User: What surface does this antibody Fv cover on its target, general transcription and DNA repair factor IIH subunit TFB5 from Dothideomycetes?

Target: MVKAIKGVLVKCDASIKSMLVQIDSQNNNDFIIEEMDEEHLLVKETKINELKSRLNSLMKSKLKEPESSDSE

Starting design: VH: EVQLVQSGAEVKKPGASVKVSCKASGYTFTDGSMHWVRQAPGQGLEWIGYIDPEDGETTYARKFQGRVTMTADTSTSTVYMELSSLRSEDTAVYYCARWTIESDTGIDYWGQGTLVTVSS VL: DVQVTQSPSSLSASVGDRVTITCRSSQSDGYITLLTILSWYLHKPGKAPQLLIYENSKRASGVPDRFSGSGSGTDFTLTISSLQPEDFATYYCQQYLLGLITFGQGTKVEIK

In silico complex, binder last:
């Protein structure tokens, strides 16, 4: 028997959306069903928590990196 | 005509279990998930969980995890909800309710309700 | 995890009044917001609940057009444009998100 893949609609600003699309592309497009517009995308319901986790990890790694120009 | 017919009222003592049945007719039983919702006296509606009768997959509200089990029998088009370790707070009318087949946003048919009373 | 807050908890109104009931979903982690879909139910004592509105704004079969739903995402409203005697009941919103259902606390609409 066949079940449709259920999605959840996600709103985020454009910079966050770009990060999510990058994460998806690096993971064989396993998370995102469809990009709707600049601030919306449809994500697989079963994958939303993993996608959030990967976004949080990406954000944490950015906070740990030193700024590239401390000389101002 | 879609109908959901539930088993009759139950009186139970604290610590016991209750199993409520819900027989579906008037549609293809495996096409829609079956939800359970209760209402205690003077309280609002409380969602318990659902079962997908196609594959037996269940999802339960956090409050009921570990105390509730839902099963489906496709040969009789019947779902069951068993609630264990009953307390007086579990006194309520229990409804089975069909999730809409054409959309994913609401419950379109409800059973008549089963009163479960938990008292010493 | 997922919460929905319904207001007011009760109201008194007269036949012919316009009645407005709201629900608010709280589902954001600071970076992304999950957009929910909401249904509205009417419930009278001794009867099963009745679906009024599904998919935020669609009326269920047989529901009079004085009932309307609006809103999207996280903020939702049920409006009864001209209250009738049969409309005195308790109203519930119901959120579906990530396989989970949450009902609002209910709004009891009473005769003034």
């Amino acid at each position: 028997m066949v079940k449709a893949i259920k999605g959840v609609l996600v709103k985020c600003d454009a910079s966050i959306k770009s990060m999510l699309v990058q994460i998806d592309s690096q993971n064989n497009n396993d998370f995102i069903i469809e990009e709707m517009d600049e601030e919306h995308l449809l994500v697989k319901e079963t994958k939303i928590n993993e996608l959030k986790s990967r976004l949080n990890s990406l954000m944490k790694s950015k906070l740990k990196e030193p700024e590239s120009s401390d000389s101002e | 005509e879609v109908q959901l017919v539930q088993s009759g009222a139950e009186v139970k003592k604290p610590g016991a279990s209750v199993k409520v049945s819900c027989k579906a007719s008037g549609y293809t039983f495996t096409d829609g998930s079956m939800h359970w919702v209760r209402q205690a006296p003077g309280q609002g509606l409380e969602w318990i969980g659902y079962i997908d009768p196609e594959d037996g997959e269940t999802t339960y509200a956090r409050k009921f995890q570990g105390r509730v089990t839902m099963t489906a029998d496709t040969s009789t088009s019947t779902v069951y909800m068993e609630l264990s370790s009953l307390r007086s707070e579990d006194t309520a009318v229990y409804y089975c309710a069909r999730w809409t087949i054409e959309s994913d946003t609401g419950i379109d048919y409800w059973g008549q309700g089963t009163l479960v009373t938990v008292s010493s | 995890d997922v919460q929905v807050t319904q207001s007011p908890s009760s109201l008194s109104a007269s036949v012919g009044d316009r009645v407005t009931i709201t629900c608010r979903s709280s589902q954001s982690d600071g970076y992304i917001t999950l957009l929910t879909i909401l249904s509205w139910y009417l419930h009278k004592p001794g009867k099963a609940p009745q679906l009024l509105i599904y998919e935020n704004s669609k009326r269920a079969s047989g529901v009079p057009d004085r009932f309307s739903g609006s809103g999207s995402g996280t903020d939702f409203t049920l409006t009864i444009s001209s209250l009738q005697p049969e409309d005195f009941a308790t109203y519930y919103c119901q959120q579906y998100l990530l396989g989970l259902i949450t009902f609002g606390q209910g709004t009891k609409v009473e005769i003034k």

Model: It covers a strand and the neighbouring helices. With each chain numbered sequentially, VL Thr33 and Leu35 in CDR-L1 form backbone hydrogen bonds with target Lys11 and Leu9. Nearby VL side chains rest on a largely hydrophobic patch that includes target Val8, Val10, Ile16, Ile48, Leu55 and Met59. All structures and outcomes here are computed predictions, not measurements.

User: Does VH D52Q improve, impair or maintain binding?

Model: It is predicted to maintain it. Neither aspartate nor glutamine at this CDR-H2 position keeps contact with the target, so the charge appears dispensable. The starting design remains the incumbent, the best so far, on which each mutant is built.

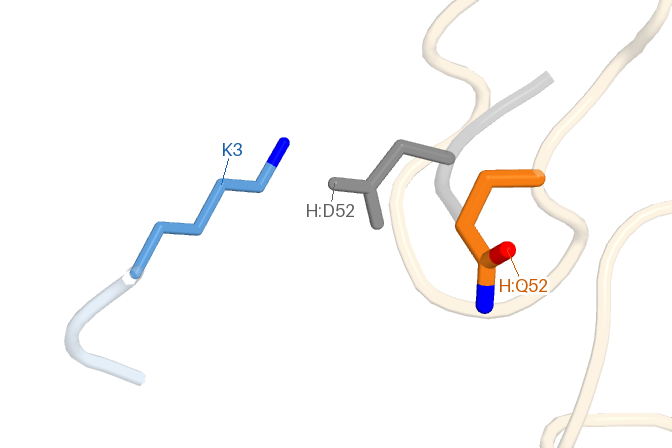
VH D52Q near target Lys3, with the old side chain gray, the new one orange and target residues blue. Dashes in these pictures mark polar contacts in a single prediction; the text counts only contacts that most of the models share.

User: Is VH D55Y an improvement or a regression?

Model: Neither; it is predicted to perform on par and is not kept. In this model the CDR-H2 aspartate has no lasting partner. Tyrosine reaches target Met1, but touching a potentially mobile chain end seems to add little.

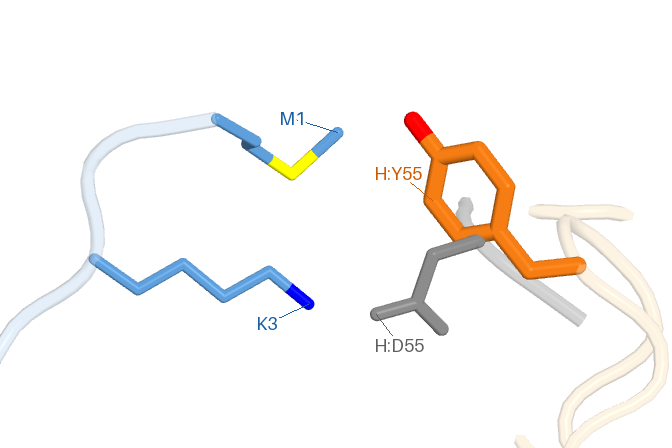
VH D55Y with target Met1 and Lys3.

User: What does VL L98H do to binding?

Model: It impairs predicted binding. This CDR-L3 leucine lies against target Val8, Glu45 and Ile48, while histidine retains only Ile48. A flat, polar ring probably fits this patch less well than a branched hydrocarbon.

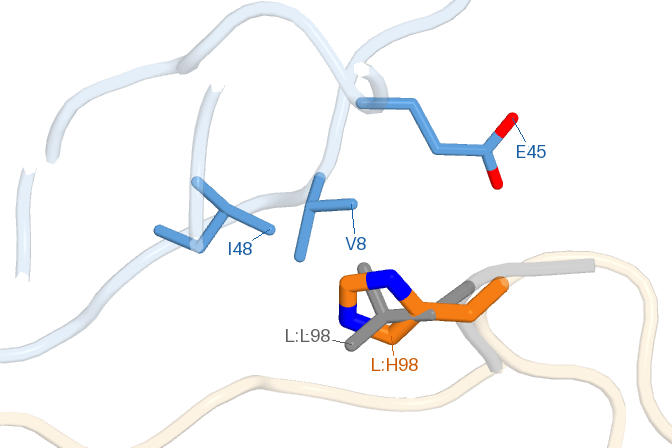
VL L98H with target Val8, Glu45 and Ile48.

User: Does VL L34W bind less or more avidly than the incumbent?

Model: Far less avidly, by prediction. The CDR-L1 leucine nestles against target Val8 and Ile48, where strand meets helix. The mutant cannot be placed reliably, so its contacts are unknown, but tryptophan is plausibly too large.

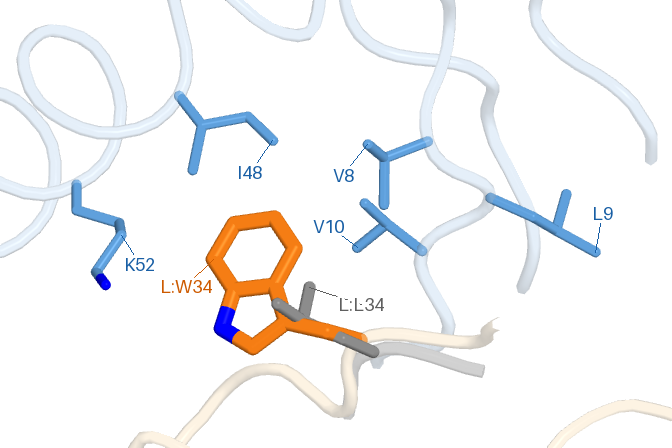
VL L34W with target Val8, Leu9, Val10, Ile48 and Lys52.

User: Is complex formation favoured or disfavoured by VL L98F?

Model: Strongly disfavoured in the model. Leucine's contacts with target Val8, Glu45 and Ile48 give way to an uncertain binding arrangement. Since histidine also loses ground, leucine's shape seems to matter beyond its hydrophobicity.

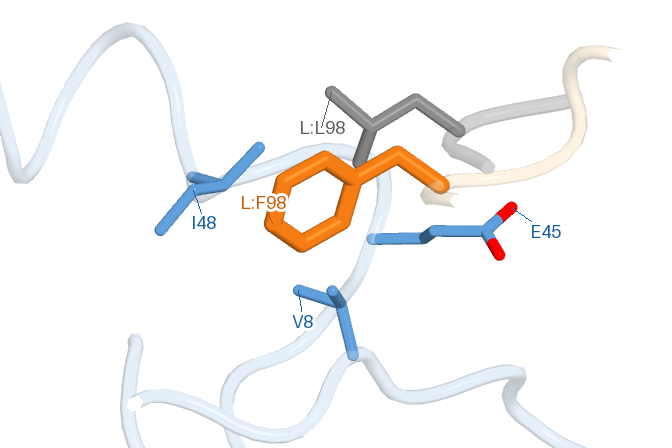
VL L98F laid onto the earlier design's pose, with target Val8, Glu45 and Ile48.

User: Does VL T36P bind more tightly than the incumbent?

Model: Yes, it is predicted to, and it becomes the incumbent. Neither residue steadily touches the target, so contacts do not explain the gain. Proline restricts the backbone and may steady the adjacent CDR-L1 segment that pairs with the target strand.

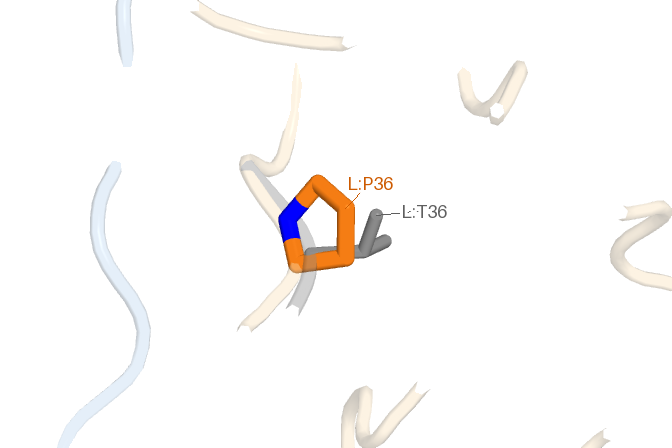
VL T36P, with no target residue close enough to draw.

User: How would you estimate the effect of VL L97Y?

Model: It is expected to impair binding severely. This CDR-L3 leucine only grazes target Val8, yet with tyrosine no dependable pose emerges. The larger ring may disturb how the binder's loops fit together.

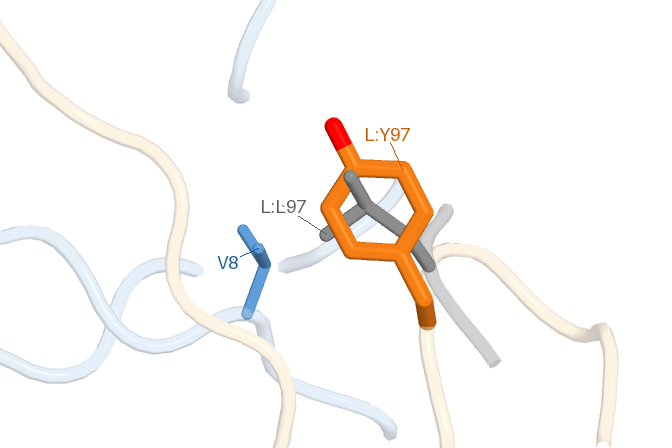
VL L97Y with target Val8.

User: Is VL Y31L a step forward or back?

Model: Neither; predicted binding is on par, and tyrosine stays. Its ring in CDR-L1 covers target Ile16, Leu55 and Met59. Leucine keeps the last two, which apparently suffices on this helical surface.

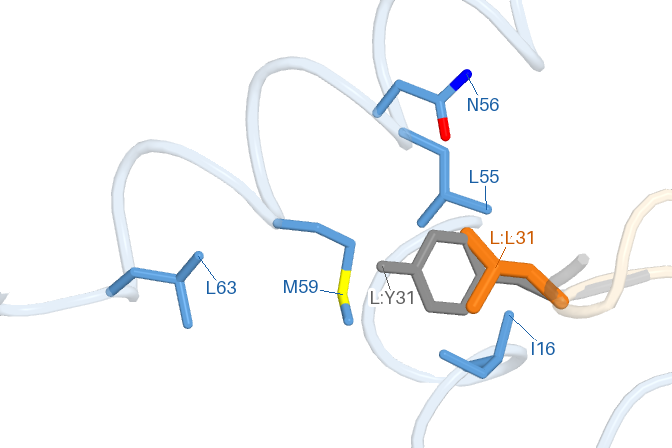
VL Y31L with target Ile16, Leu55, Asn56, Met59 and Leu63.

User: Explain what VH E54K does.

Model: It leaves computed binding about the same and is not kept. The CDR-H2 glutamate brushes target Lys3, and lysine brushes target Met1 instead. Such marginal contact may be why reversing the charge matters so little.

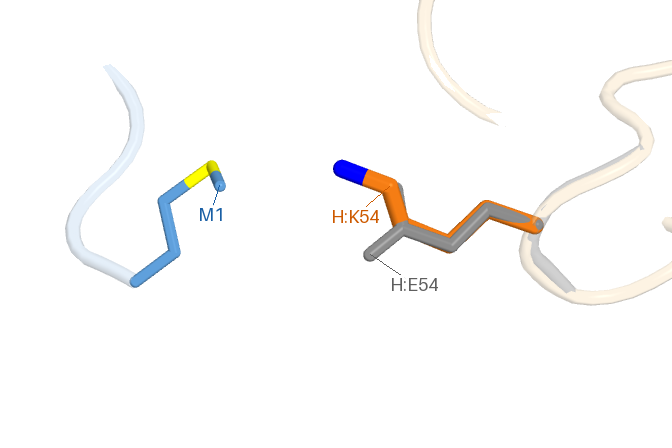
VH E54K near target Met1, with the old binder laid onto the new pose.

User: Is VH D55G + VL Y31N less or more avid than the incumbent?

Model: About equally avid in the prediction, so neither substitution is kept. In the incumbent's current model, VH Asp55 forms a salt bridge with target Lys3, which glycine loses. VL Asn31 keeps tyrosine's contacts with target Ile16 and Met59 but drops Leu55. Neither the bridge nor the ring appears essential, though their effects are not separated here.

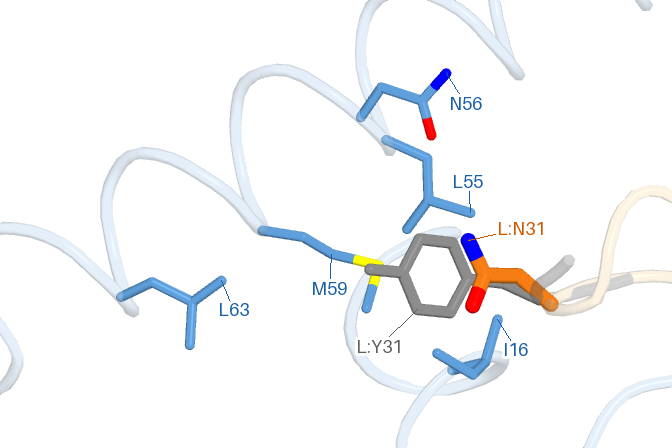
VL Y31N with target Ile16, Leu55, Asn56, Met59 and Leu63.

User: Does VL G99S favour or disfavour the complex?

Model: It is predicted to favour it and joins the incumbent. Glycine in CDR-L3 scarcely reaches target Glu45. Serine hydrogen-bonds to target Lys6 and Glu45 and adds a backbone hydrogen bond to Glu45, while VH Tyr50 gains a hydrogen bond to target Lys6. A small hydroxyl seems well suited to this charged edge.

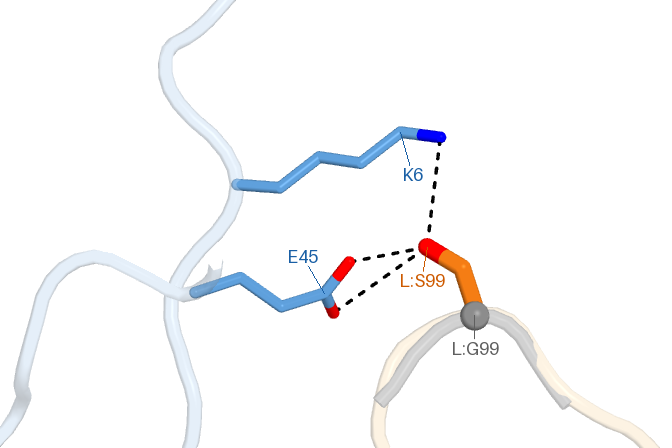
VL G99S with target Lys6 and Glu45.

User: Is binding tighter with VL L34Q?

Model: No; modelled binding is far weaker. Glutamine still meets target Val8 and Ile48, as leucine does, so lost partners are not the explanation. Burying a polar amide against hydrocarbon is probably costly. Together with tryptophan, this suggests that both size and polarity matter here.

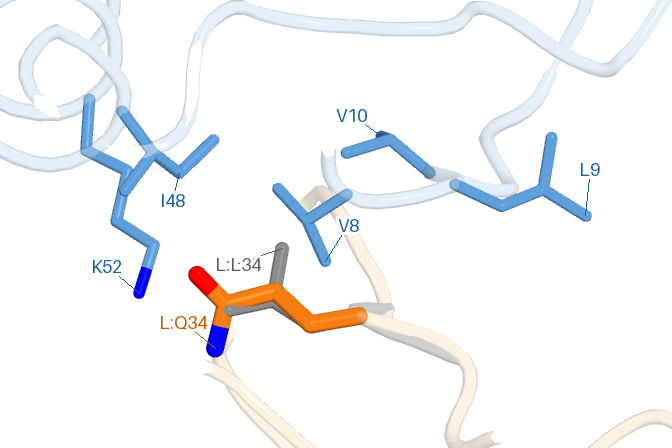
VL L34Q with target Val8, Leu9, Val10, Ile48 and Lys52.

User: Should VH W99S + VL G30P improve, impair or maintain binding?

Model: The pair is expected to improve it, and both are carried forward. Neither position steadily contacts the target before or after, leaving the gain unexplained by contacts. Proline might stiffen CDR-L1, or serine might relieve crowding around CDR-H3, but neither can be credited alone.

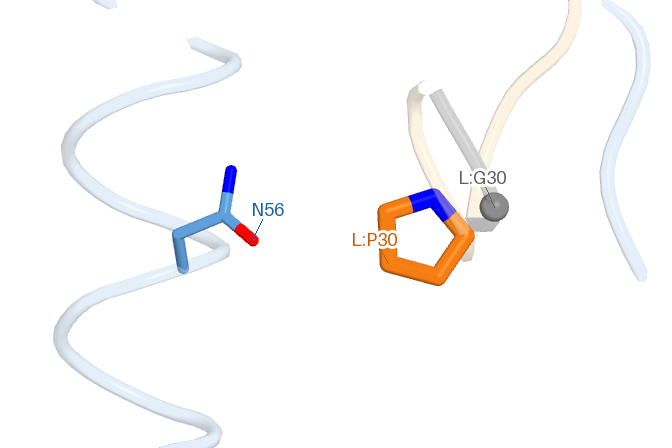
VL G30P with target Asn56.

User: Is VL I101F an improvement or a regression?

Model: Neither; it is modelled on par, and isoleucine stays. Neither side chain engages the target from this CDR-L3 position, which seems to have room for a ring.

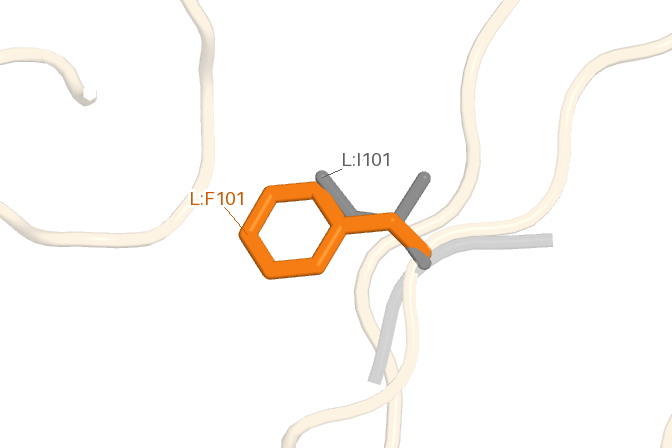
VL I101F, with no target residue within drawing range.

User: What does VH Y50Q do to binding?

Model: It leaves predicted binding essentially unchanged and is not adopted. The CDR-H2 tyrosine now only skims target Lys6, and glutamine has no regular partner. The hydrogen bond seen earlier therefore seems unimportant to this incumbent.

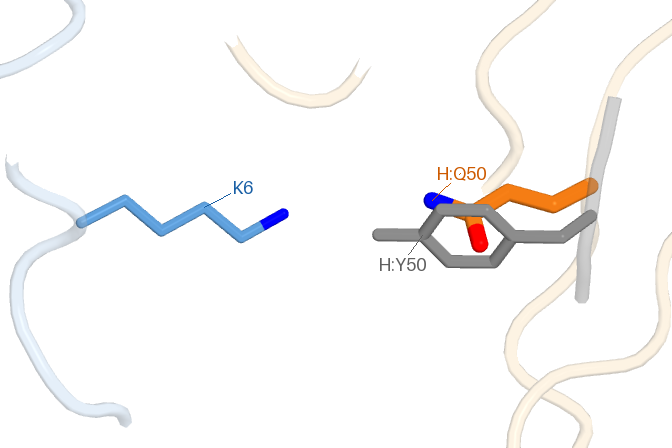
VH Y50Q with target Lys6.

User: Does VL K58N + VL I101F bind less or more avidly?

Model: About equally, as computed, so the incumbent stands. Both positions, in CDR-L2 and CDR-L3 respectively, lack persistent target contacts before and after. As VL I101F is neutral alone, losing the lysine's charge appears neutral too.

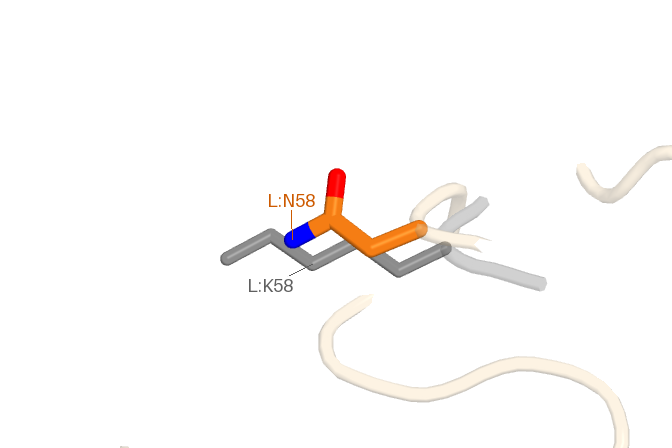
VL K58N, with no target residue near enough to show.

User: Is complex formation favoured or disfavoured by VL S99F?

Model: Disfavoured, by prediction, so serine stays. Phenylalanine leans on target Glu45 but loses serine's hydrogen bonds to it, including the backbone one. Nonpolar contact seems a poor replacement beside a carboxylate.

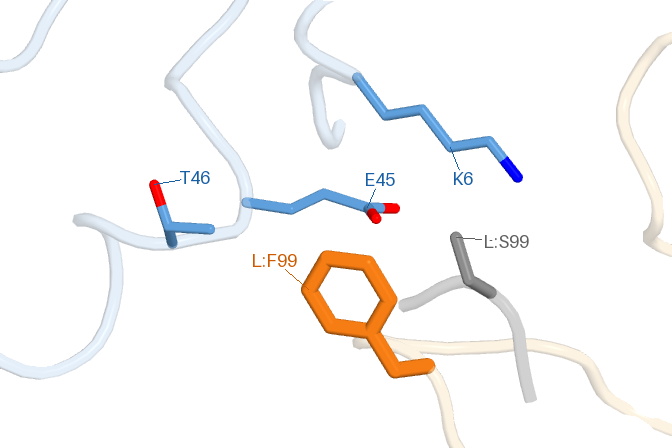
VL S99F with target Lys6, Glu45 and Thr46.

User: Which design is best overall?

Model: The one carrying VH W99S + VL G30P + VL T36P + VL G99S. It is predicted to bind far better than the start, with a confidently modelled interface.

Final design: VH: EVQLVQSGAEVKKPGASVKVSCKASGYTFTDGSMHWVRQAPGQGLEWIGYIDPEDGETTYARKFQGRVTMTADTSTSTVYMELSSLRSEDTAVYYCARSTIESDTGIDYWGQGTLVTVSS VL: DVQVTQSPSSLSASVGDRVTITCRSSQSDPYITLLPILSWYLHKPGKAPQLLIYENSKRASGVPDRFSGSGSGTDFTLTISSLQPEDFATYYCQQYLLSLITFGQGTKVEIK

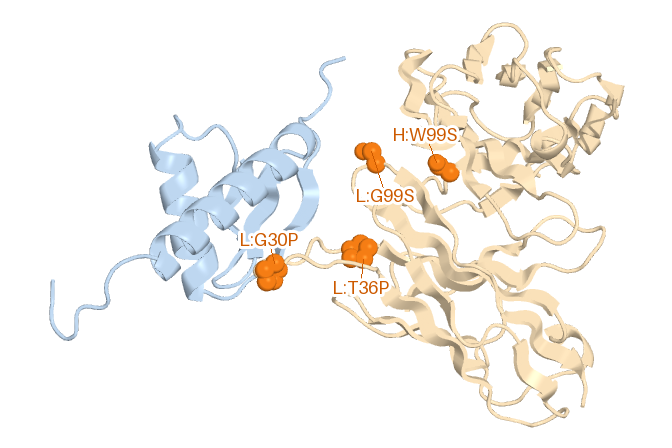
The final complex, with the target pale blue, the binder pale orange and side chains that differ from the start as orange spheres.

User: What does this target want from a binder?

Model: The predictions favour an interface carried by VL. Thr33 and Leu35 of that chain pair with the target strand, and VL Ile32 rests on target Val10, Cys12 and Lys52, though none of the three is varied. Leucine is preferred at VL 34, 97 and 98, around target Val8, and a small hydrogen-bonding serine at VL 99, facing target Glu45. Away from direct contact, the models favour VL Pro36, and VL Pro30 together with VH Ser99.

VL 31 accepts tyrosine, leucine or, in a paired mutant, asparagine, and the CDR-H2 substitutions make little difference. The predictions argue against aromatic rings at VL 34, 97, 98 and 99, and against a polar amide at VL 34.